A glutamate sits beside a patch of hydrophobic helical residues on the target, a HEAT repeat domain-containing protein from Gemmataceae. The binder facing it is a nanobody. Every structure and outcome here comes from computational prediction and scoring of the interface, not from measurement.

Target sequence: MLGWFKRLRGSGDRALRYATAAQVRAADPDVRCRVAEQLGGVPDPWACDELLVLLKDMMPEVRNAALDALRRQGPNATAVLIQALEYADPKIAVPAANVLGELRDLDAVRPLLLVMKFGSPEIRAAATRALISYGRAAIPALALALQDPDPWTRTRGEEILAAIRESIRSQESPTPTPDSDKVG

Starting nanobody, numbered sequentially rather than by an antibody scheme: EVQLVESGGGLVQPGGSLRLSCAASGRTIEPYTLAWYRQAPGKGRELVAGIPFLGTTKYADSVKGRFTISRDNAKNTLYLQMNSLRPEDTAVYYCAAVNYLQIYPNVFNPSNMEYWGQGTLVTVSS

This is the structural model for those sequences.
């Protein structure tokens, strides 16, 4: 499918974009899943815009296909995944936070901190896990949480920092342990 | 509950500038999607500029490049910097807010806004 897209020329082809938009809105969820998969390989920014539409799909399999495609888009997906955090629906915002944590684009750290502070409990938990997965890269931005006037926000920042330190320590010494300082 | 109070309106000549402020009280505006709307005589309210909780700002085509929306969460205040003003910018300007958890589609539809200010008049006239 995507092979013939190359023959239509490079990015920005209006005919390709129009045909893809129709498939994104097809009645059959199998069609929407297949176009989601194809969009993961389209380098143009409009592809992530269409994946955001599919990420909001009523069918879980279409949403999951869109998430997988956004993972394949890599950093190109960061902006639309941040927009997905704004929708506040846990069926959308929680997976978006999870993918942001896998991508680890620093542009998402501030949005994740805001969602950790103000989101619903499920969304806050997902944002917390995402920030922990950033590891050391999140530490400079945690300063905002650690200095927040709200004591609960400060406590959550401290918990994230502690979890990051524990994760770093575990990776440097992955040996299980009762008996084992012996072998590296 | 959020209360919104606009200020900074007035009479200005074409080509001039004004800065509108919208002071919020009751709650922090940080988790809110915020917007400026305007209403000219005999017309409905239209979006001028919006600043969502996380995403990018949005502007009406008629004001792009001339107006800048901004927020200062520490001062609990929304701003609209209006440059190169034209007579067609004459209107009552309203700030509006909705908690991001209460909206899903079409974030800047006026019917989605939970709180409104009382308005401030901007008149652009020779």
């Amino acid at each position: 499918m995507l092979g013939w897209f190359k023959r239509l020329r490079g990015s920005g082809d209006r005919a390709l974009r129009y045909a893809t938009a129709a498939q994104v809105r097809a009645a059959d969820p199998d069609v929407r899943c297949r176009v989601a998969e194809q969009l993961g390989g389209v380098p143009d920014p409009w592809a992530c815009d269409e994946l955001l539409v599919l990420l909001k799909d009523m069918m879980p399999e279409v949403r999951n296909a869109a998430l997988d495609a956004l993972r394949r888009q890599g950093p190109n997906a960061t902006a639309v995944l941040i927009q997905a955090l704004e929708y506040a629906d846990p069926k959308i915002a929680v997976p978006a936070a999870n993918v942001l944590g896998e991508l680890r684009d620093l542009d998402a750290v501030r949005p994740l901190l805001l969602v950790m502070k103000f989101g619903s409990p499920e969304i806050r938990a997902a944002a917390t896990r995402a920030l922990i997965s950033y590891g050391r890269a999140a530490i400079p931005a945690l300063a905002l949480a650690l200095q927040d006037p709200d004591p609960w926000t400060r406590t959550r920042g401290e918990e994230i920092l502690a979890a990051i330190r524990e994760s770093i320590r575990s990776q440097e010494s992955p040996t299980p342990t009762p008996d084992s300082d012996k072998v590296g | 509950e959020v209360q919104l109070v606009e200020s900074g309106g007035g009479l200005v000549q074409p080509g001039g500038s004004l800065r509108l402020s919208c002071a919020a009280s009751g709650r922090t505006i940080e988790p809110y999607t915020l917007a400026w709307y305007r209403q000219a005589p005999g017309k409905g309210r239209e979006l001028v500029a919006g600043i969502p909780f996380l995403g990018t700002t949005k502007y009406a085509d008629s004001v792009k490049g001339r107006f800048t929306i901004s927020r200062d969460n520490a001062k609990n205040t929304l701003y609209l910097q209006m440059n190169s003003l034209r007579p067609e910018d004459t209107a009552v300007y309203y700030c509006a807010a909705v908690n991001y958890l209460q909206i899903y589609p079409n974030v800047f539809n006026p019917s989605n806004m939970e709180y409104w200010g009382q308005g401030t008049l901007v008149t652009v006239s020779s």

The glutamate is target E86. At the start, binder L54 in CDR2 lies against it and target L85, P111 and L114. Binder E30, P31, F53 and Y100 gather around target F118, while E30 also forms a salt bridge with target K117. Each mutant is built on the best design so far, the baseline, and compared with it.

## Mutant 1: I103Q

Today's mutant is I103Q, in CDR3. Predicted call: enhances binding. Isoleucine has no stable contact with the target, whereas glutamine hydrogen-bonds to target E86, and binder Y104 now does too. Supplying donors to this acidic residue probably explains the gain. I103Q joins the baseline.

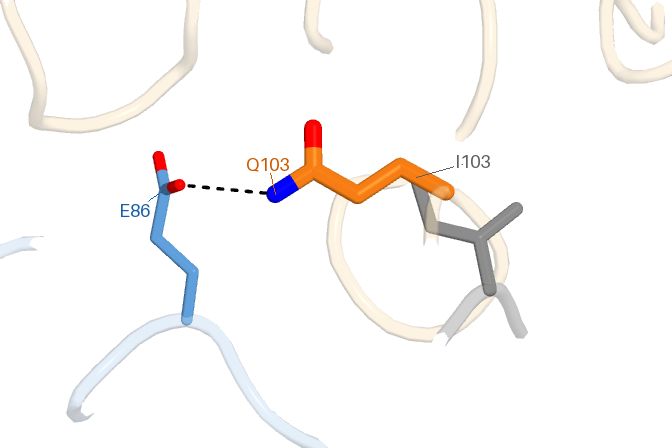
I103Q beside target E86, with the old side chain in gray, the new one in orange and the target in blue. Only one of the repeated predictions is pictured each time, with dashes for its possible hydrogen bonds; some don't hold up in repeat predictions, and the text doesn't count them.

## Mutant 2: E30Y

Here's the takeaway for E30Y, in CDR1: predicted binding deteriorates sharply. The glutamate rests against target L114 and F118 and pairs with K117. The mutant cannot be placed reliably, so its contacts are unknown, but trading a salt bridge for a bulky neutral ring is a plausible cause. E30 stays.

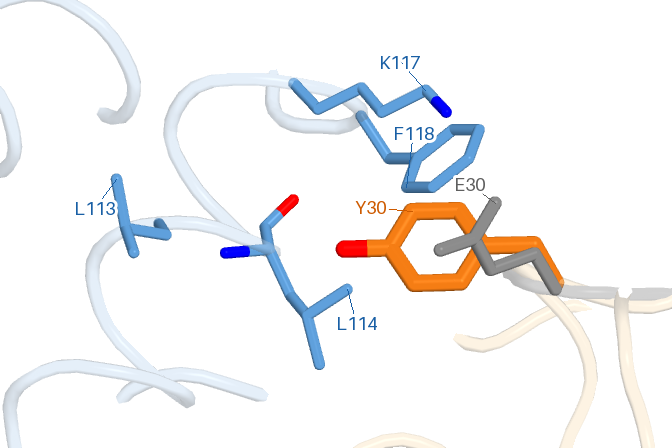
E30Y overlaid on the baseline pose, with target L113, L114, K117 and F118.

## Mutant 3: Y100P

There is reason to expect that Y100P, in CDR3, makes binding much weaker. Tyrosine spans target E86 and F118, and with proline no trustworthy complex emerges. Proline removes the aromatic surface and restricts the backbone, either of which could unsettle the loop. The baseline keeps Y100.

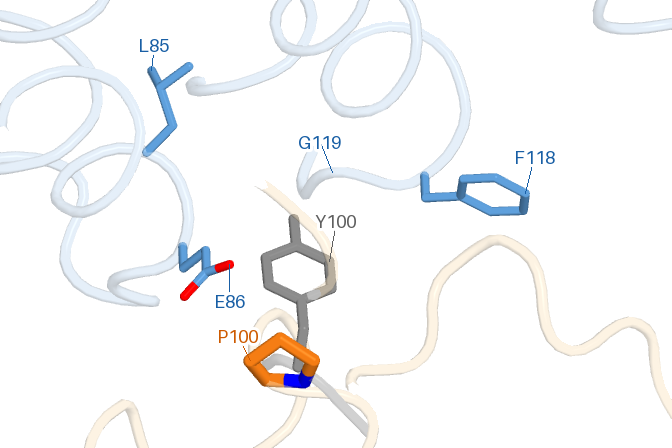
Y100P with target L85, E86, F118 and G119.

## Mutant 4: L54M

Mutant L54M, scored against the target: a loss in predicted affinity. In the baseline, this CDR2 leucine nestles among target I82, L85, E86, P111 and L114, with a backbone hydrogen bond to E86. Methionine keeps all of these, so the contacts do not explain the loss. Its more flexible chain may cost more to hold in place. Leucine remains.

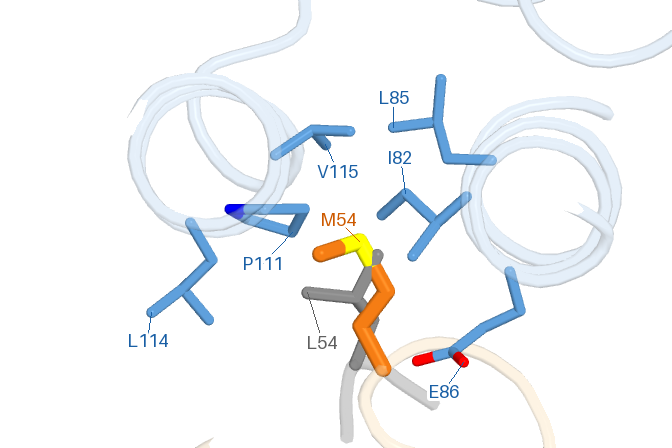
L54M among target I82, L85, E86, P111, L114 and V115.

## Mutant 5: L54S

The computed verdict on L54S: detrimental. Serine preserves the backbone hydrogen bond to target E86 but gives up leucine's packing, and binder F53 loses touch with target F118. A small polar side chain appears unable to fill this hydrophobic patch. The baseline is unchanged.

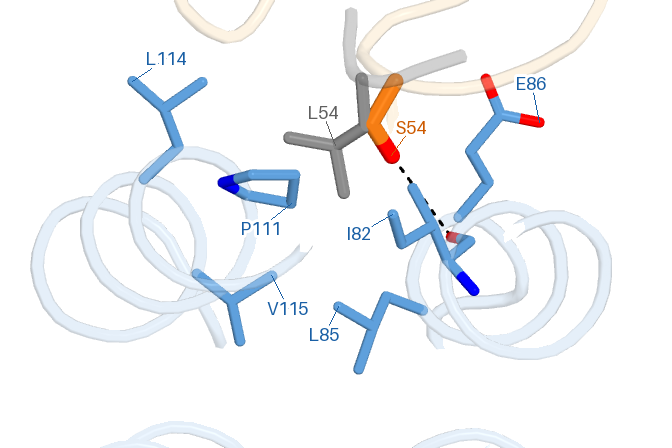
L54S among target I82, L85, E86, P111, L114 and V115.

## Mutant 6: P31I

Next is P31I, in CDR1. Predicted call: greatly reduces binding. Proline lies against target F118, while the isoleucine mutant has no dependable placement. Since isoleucine is also hydrophobic, proline's compact shape or its hold on the loop may be what matters. P31 is retained.

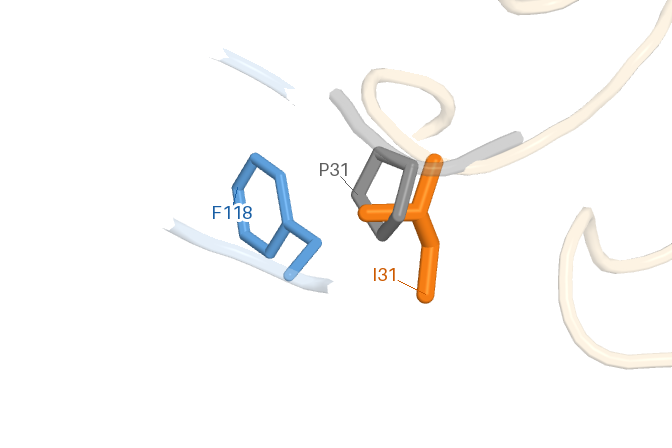
P31I beside target F118.

## Mutant 7: Y104V

The takeaway for Y104V, in CDR3: predicted binding holds about steady. Tyrosine hydrogen-bonds to target Q83 and E86 and leans on E86 and Y87, whereas valine makes no lasting contact. Meanwhile, binder G55 gains a backbone hydrogen bond to E86, and binder Y100 reaches target G119. These gains may offset the loss, or the tyrosine may contribute little. The substitution is not carried forward.

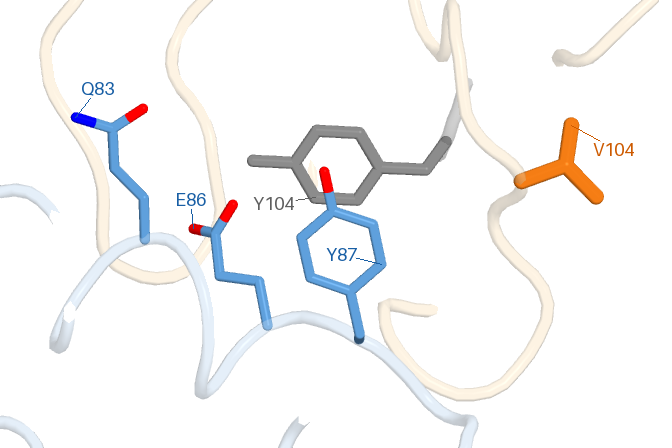
Y104V with target Q83, E86 and Y87.

## Mutant 8: E30W/Q103K/Y104I

There is reason to expect that E30W/Q103K/Y104I weakens binding severely. The substitutions remove the CDR1 charge that pairs with target K117 and replace the CDR3 side chains that hydrogen-bond to target E86. The resulting complex is too uncertain to read. No substitution can be blamed alone, though an aromatic at position 30 echoes E30Y. The baseline stands.

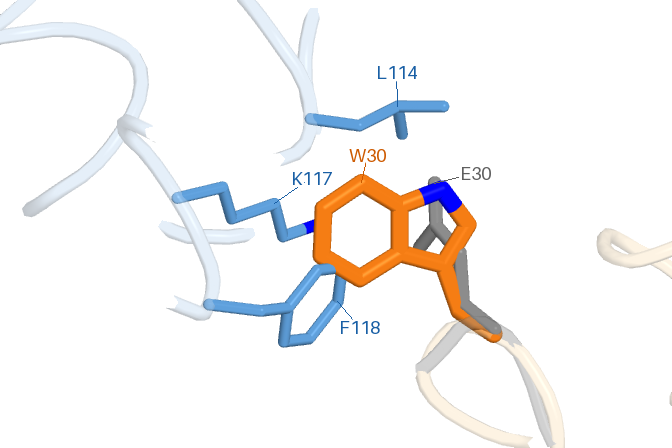
E30W overlaid on the baseline pose, with target L114, K117 and F118.

## Mutant 9: P52R

Mutant P52R, scored against the target: a gain in predicted affinity. This CDR2 proline only grazes target E86, while arginine settles against it. Binder G55 and T56 gain backbone hydrogen bonds to E86, and the T56 side chain bonds to it as well. In exchange, binder Q103 and Y104 lose their bonds to E86, and E30 leaves target L114.

The glutamate's hydrogen bonding thus moves from CDR3 toward CDR2. A nearby positive charge suits it, and removing proline may help the loop wrap around it. P52R enters the baseline.

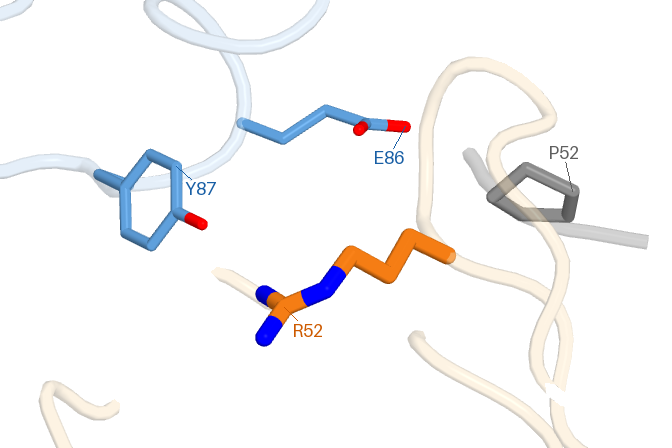
P52R with target E86 and Y87.

## Mutant 10: F53W/L54I/Y100R

The computed verdict on F53W/L54I/Y100R: strongly detrimental. In the baseline, F53 covers target L114, V115 and F118, L54 fills the adjoining patch, and Y100 meets target E86, A88, F118 and G119. The mutant yields no credible arrangement. A larger ring, altered branching and a new charge could each disturb this packing, but their effects cannot be separated. None is kept.

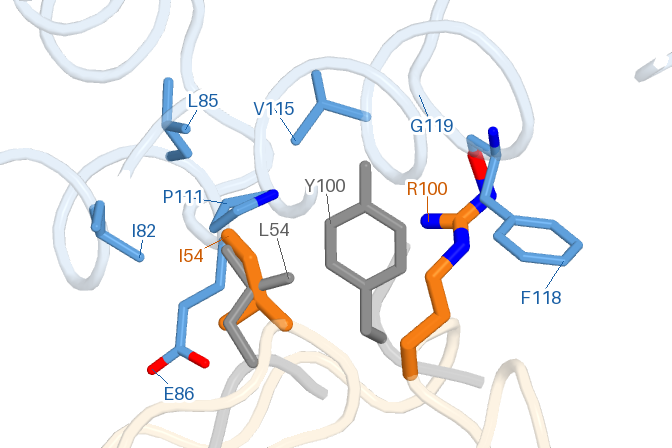
L54I and Y100R with target I82, L85, E86, P111, V115, F118 and G119.

## Mutant 11: T28M/L54Y/T56R

Next is T28M/L54Y/T56R. Predicted call: greatly reduces binding. In CDR1, methionine loses threonine's faint contact with target F118. In CDR2, tyrosine keeps target I82, E86 and P111 but loses L85, L114 and the backbone bond to E86. Arginine gives up T56's hydrogen bonds to E86 and merely brushes target A79 and Q83.

The nanobody shifts: its F53 moves from F118 to E86, and its G55 lets go of E86. Binder E30 and Q103 recover earlier contacts, apparently too little to compensate. The tyrosine may be too large for leucine's place, though its effect is not isolated. The baseline stays.

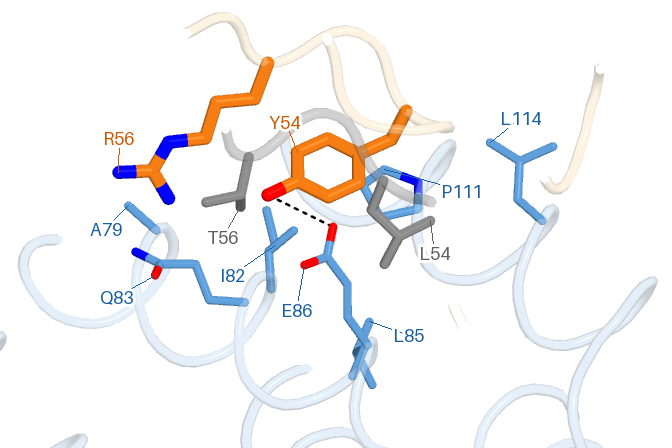
L54Y and T56R with target A79, I82, Q83, L85, E86, P111 and L114.

## Mutant 12: Y104F/N109D/S111D

The takeaway for Y104F/N109D/S111D: modelled binding is about unchanged. These CDR3 positions have no persistent target contact in either the current baseline or the mutant, which probably explains why removing a hydroxyl and adding negative charge matter little. The set is not adopted.

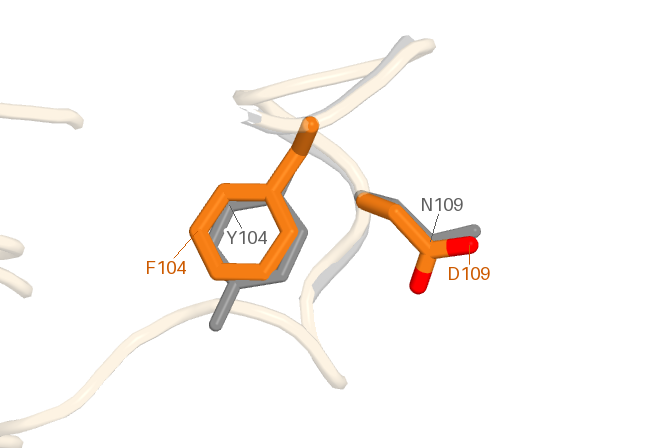
Y104F and N109D, with no target residue near enough to draw.

## Mutant 13: T33N/K58H/Y104F

There is reason to expect that T33N/K58H/Y104F makes binding stronger. The positions lie in CDR1, CDR2 and CDR3 respectively, and none holds a contact with the target before or after, so direct contacts do not explain the gain. An indirect effect on loop shape is possible, but no single substitution can take the credit. All three join the baseline.

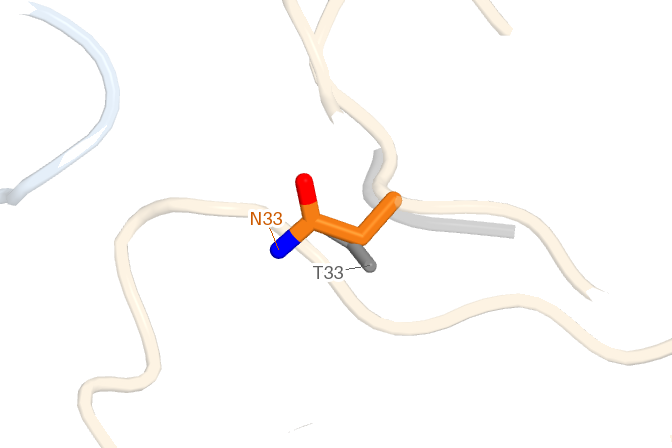
T33N, with no target residue near enough to draw.

## Mutant 14: E30I/R52G/Q103S

Mutant E30I/R52G/Q103S, scored against the target: a loss in computed affinity. Isoleucine at 30 still touches target F118 but loses L114 and the K117 salt bridge. In this baseline, R52 forms a salt bridge with target E86 and hydrogen-bonds to its backbone, whereas glycine hardly reaches it. Serine drops Q103's contact with target A88.

Elsewhere, binder L54 gains target V115 and binder T28 loses F118. The missing charge pairs are a likely cause, although the substitutions are tested only together. None is carried forward.

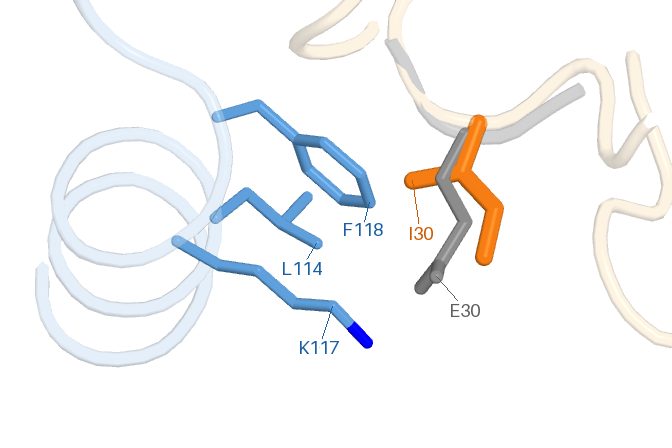
E30I with target L114, K117 and F118.

## Mutant 15: L54H

The computed verdict on L54H: strongly detrimental. Leucine fits among target I82, L85, E86, P111 and L114, while histidine leaves the nanobody's position unresolved. A flat, polar ring probably matches this largely aliphatic patch poorly. L54 stays.

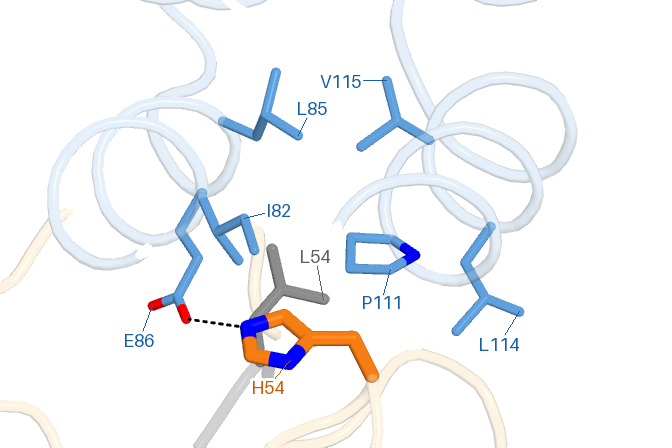
L54H among target I82, L85, E86, P111, L114 and V115.

## Final design

The best design is T33N/P52R/K58H/I103Q/Y104F. It has a confidently modelled interface and is predicted to bind far better than the start.

Final sequence: EVQLVESGGGLVQPGGSLRLSCAASGRTIEPYNLAWYRQAPGKGRELVAGIRFLGTTHYADSVKGRFTISRDNAKNTLYLQMNSLRPEDTAVYYCAAVNYLQQFPNVFNPSNMEYWGQGTLVTVSS

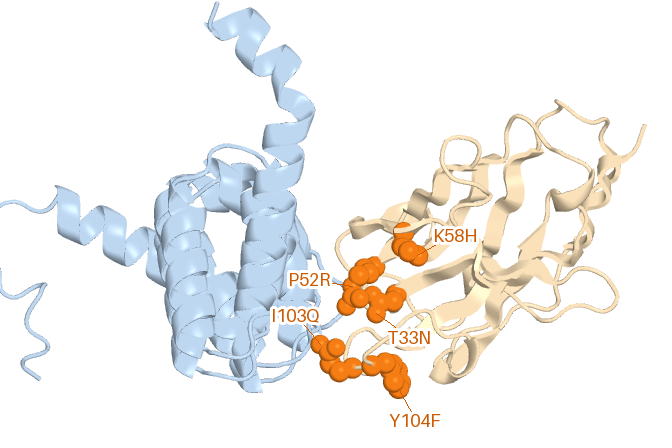
The final complex, with the target in pale blue, the binder in pale orange and the side chains that differ from the start as orange spheres.

## What this target wants

The predictions favor surrounding target E86 with positive charge and hydrogen-bond donors, here binder R52, the backbone of residues 54 to 56 and the T56 hydroxyl. In the neighboring hydrophobic patch, they prefer leucine at binder position 54 to methionine, serine or histidine.

Around target F118, the favored design keeps binder P31 and the aromatics F53 and Y100, with the acidic E30 paired to target K117. Glutamine is preferred to isoleucine at binder 103, where it ends up against target A88. Position 104 appears tolerant.

The predictions argue against an aromatic at 30, isoleucine at 31, proline at 100, and changing the size or polarity of L54. Every mutant that replaces several established contact residues at once is also expected to bind more weakly.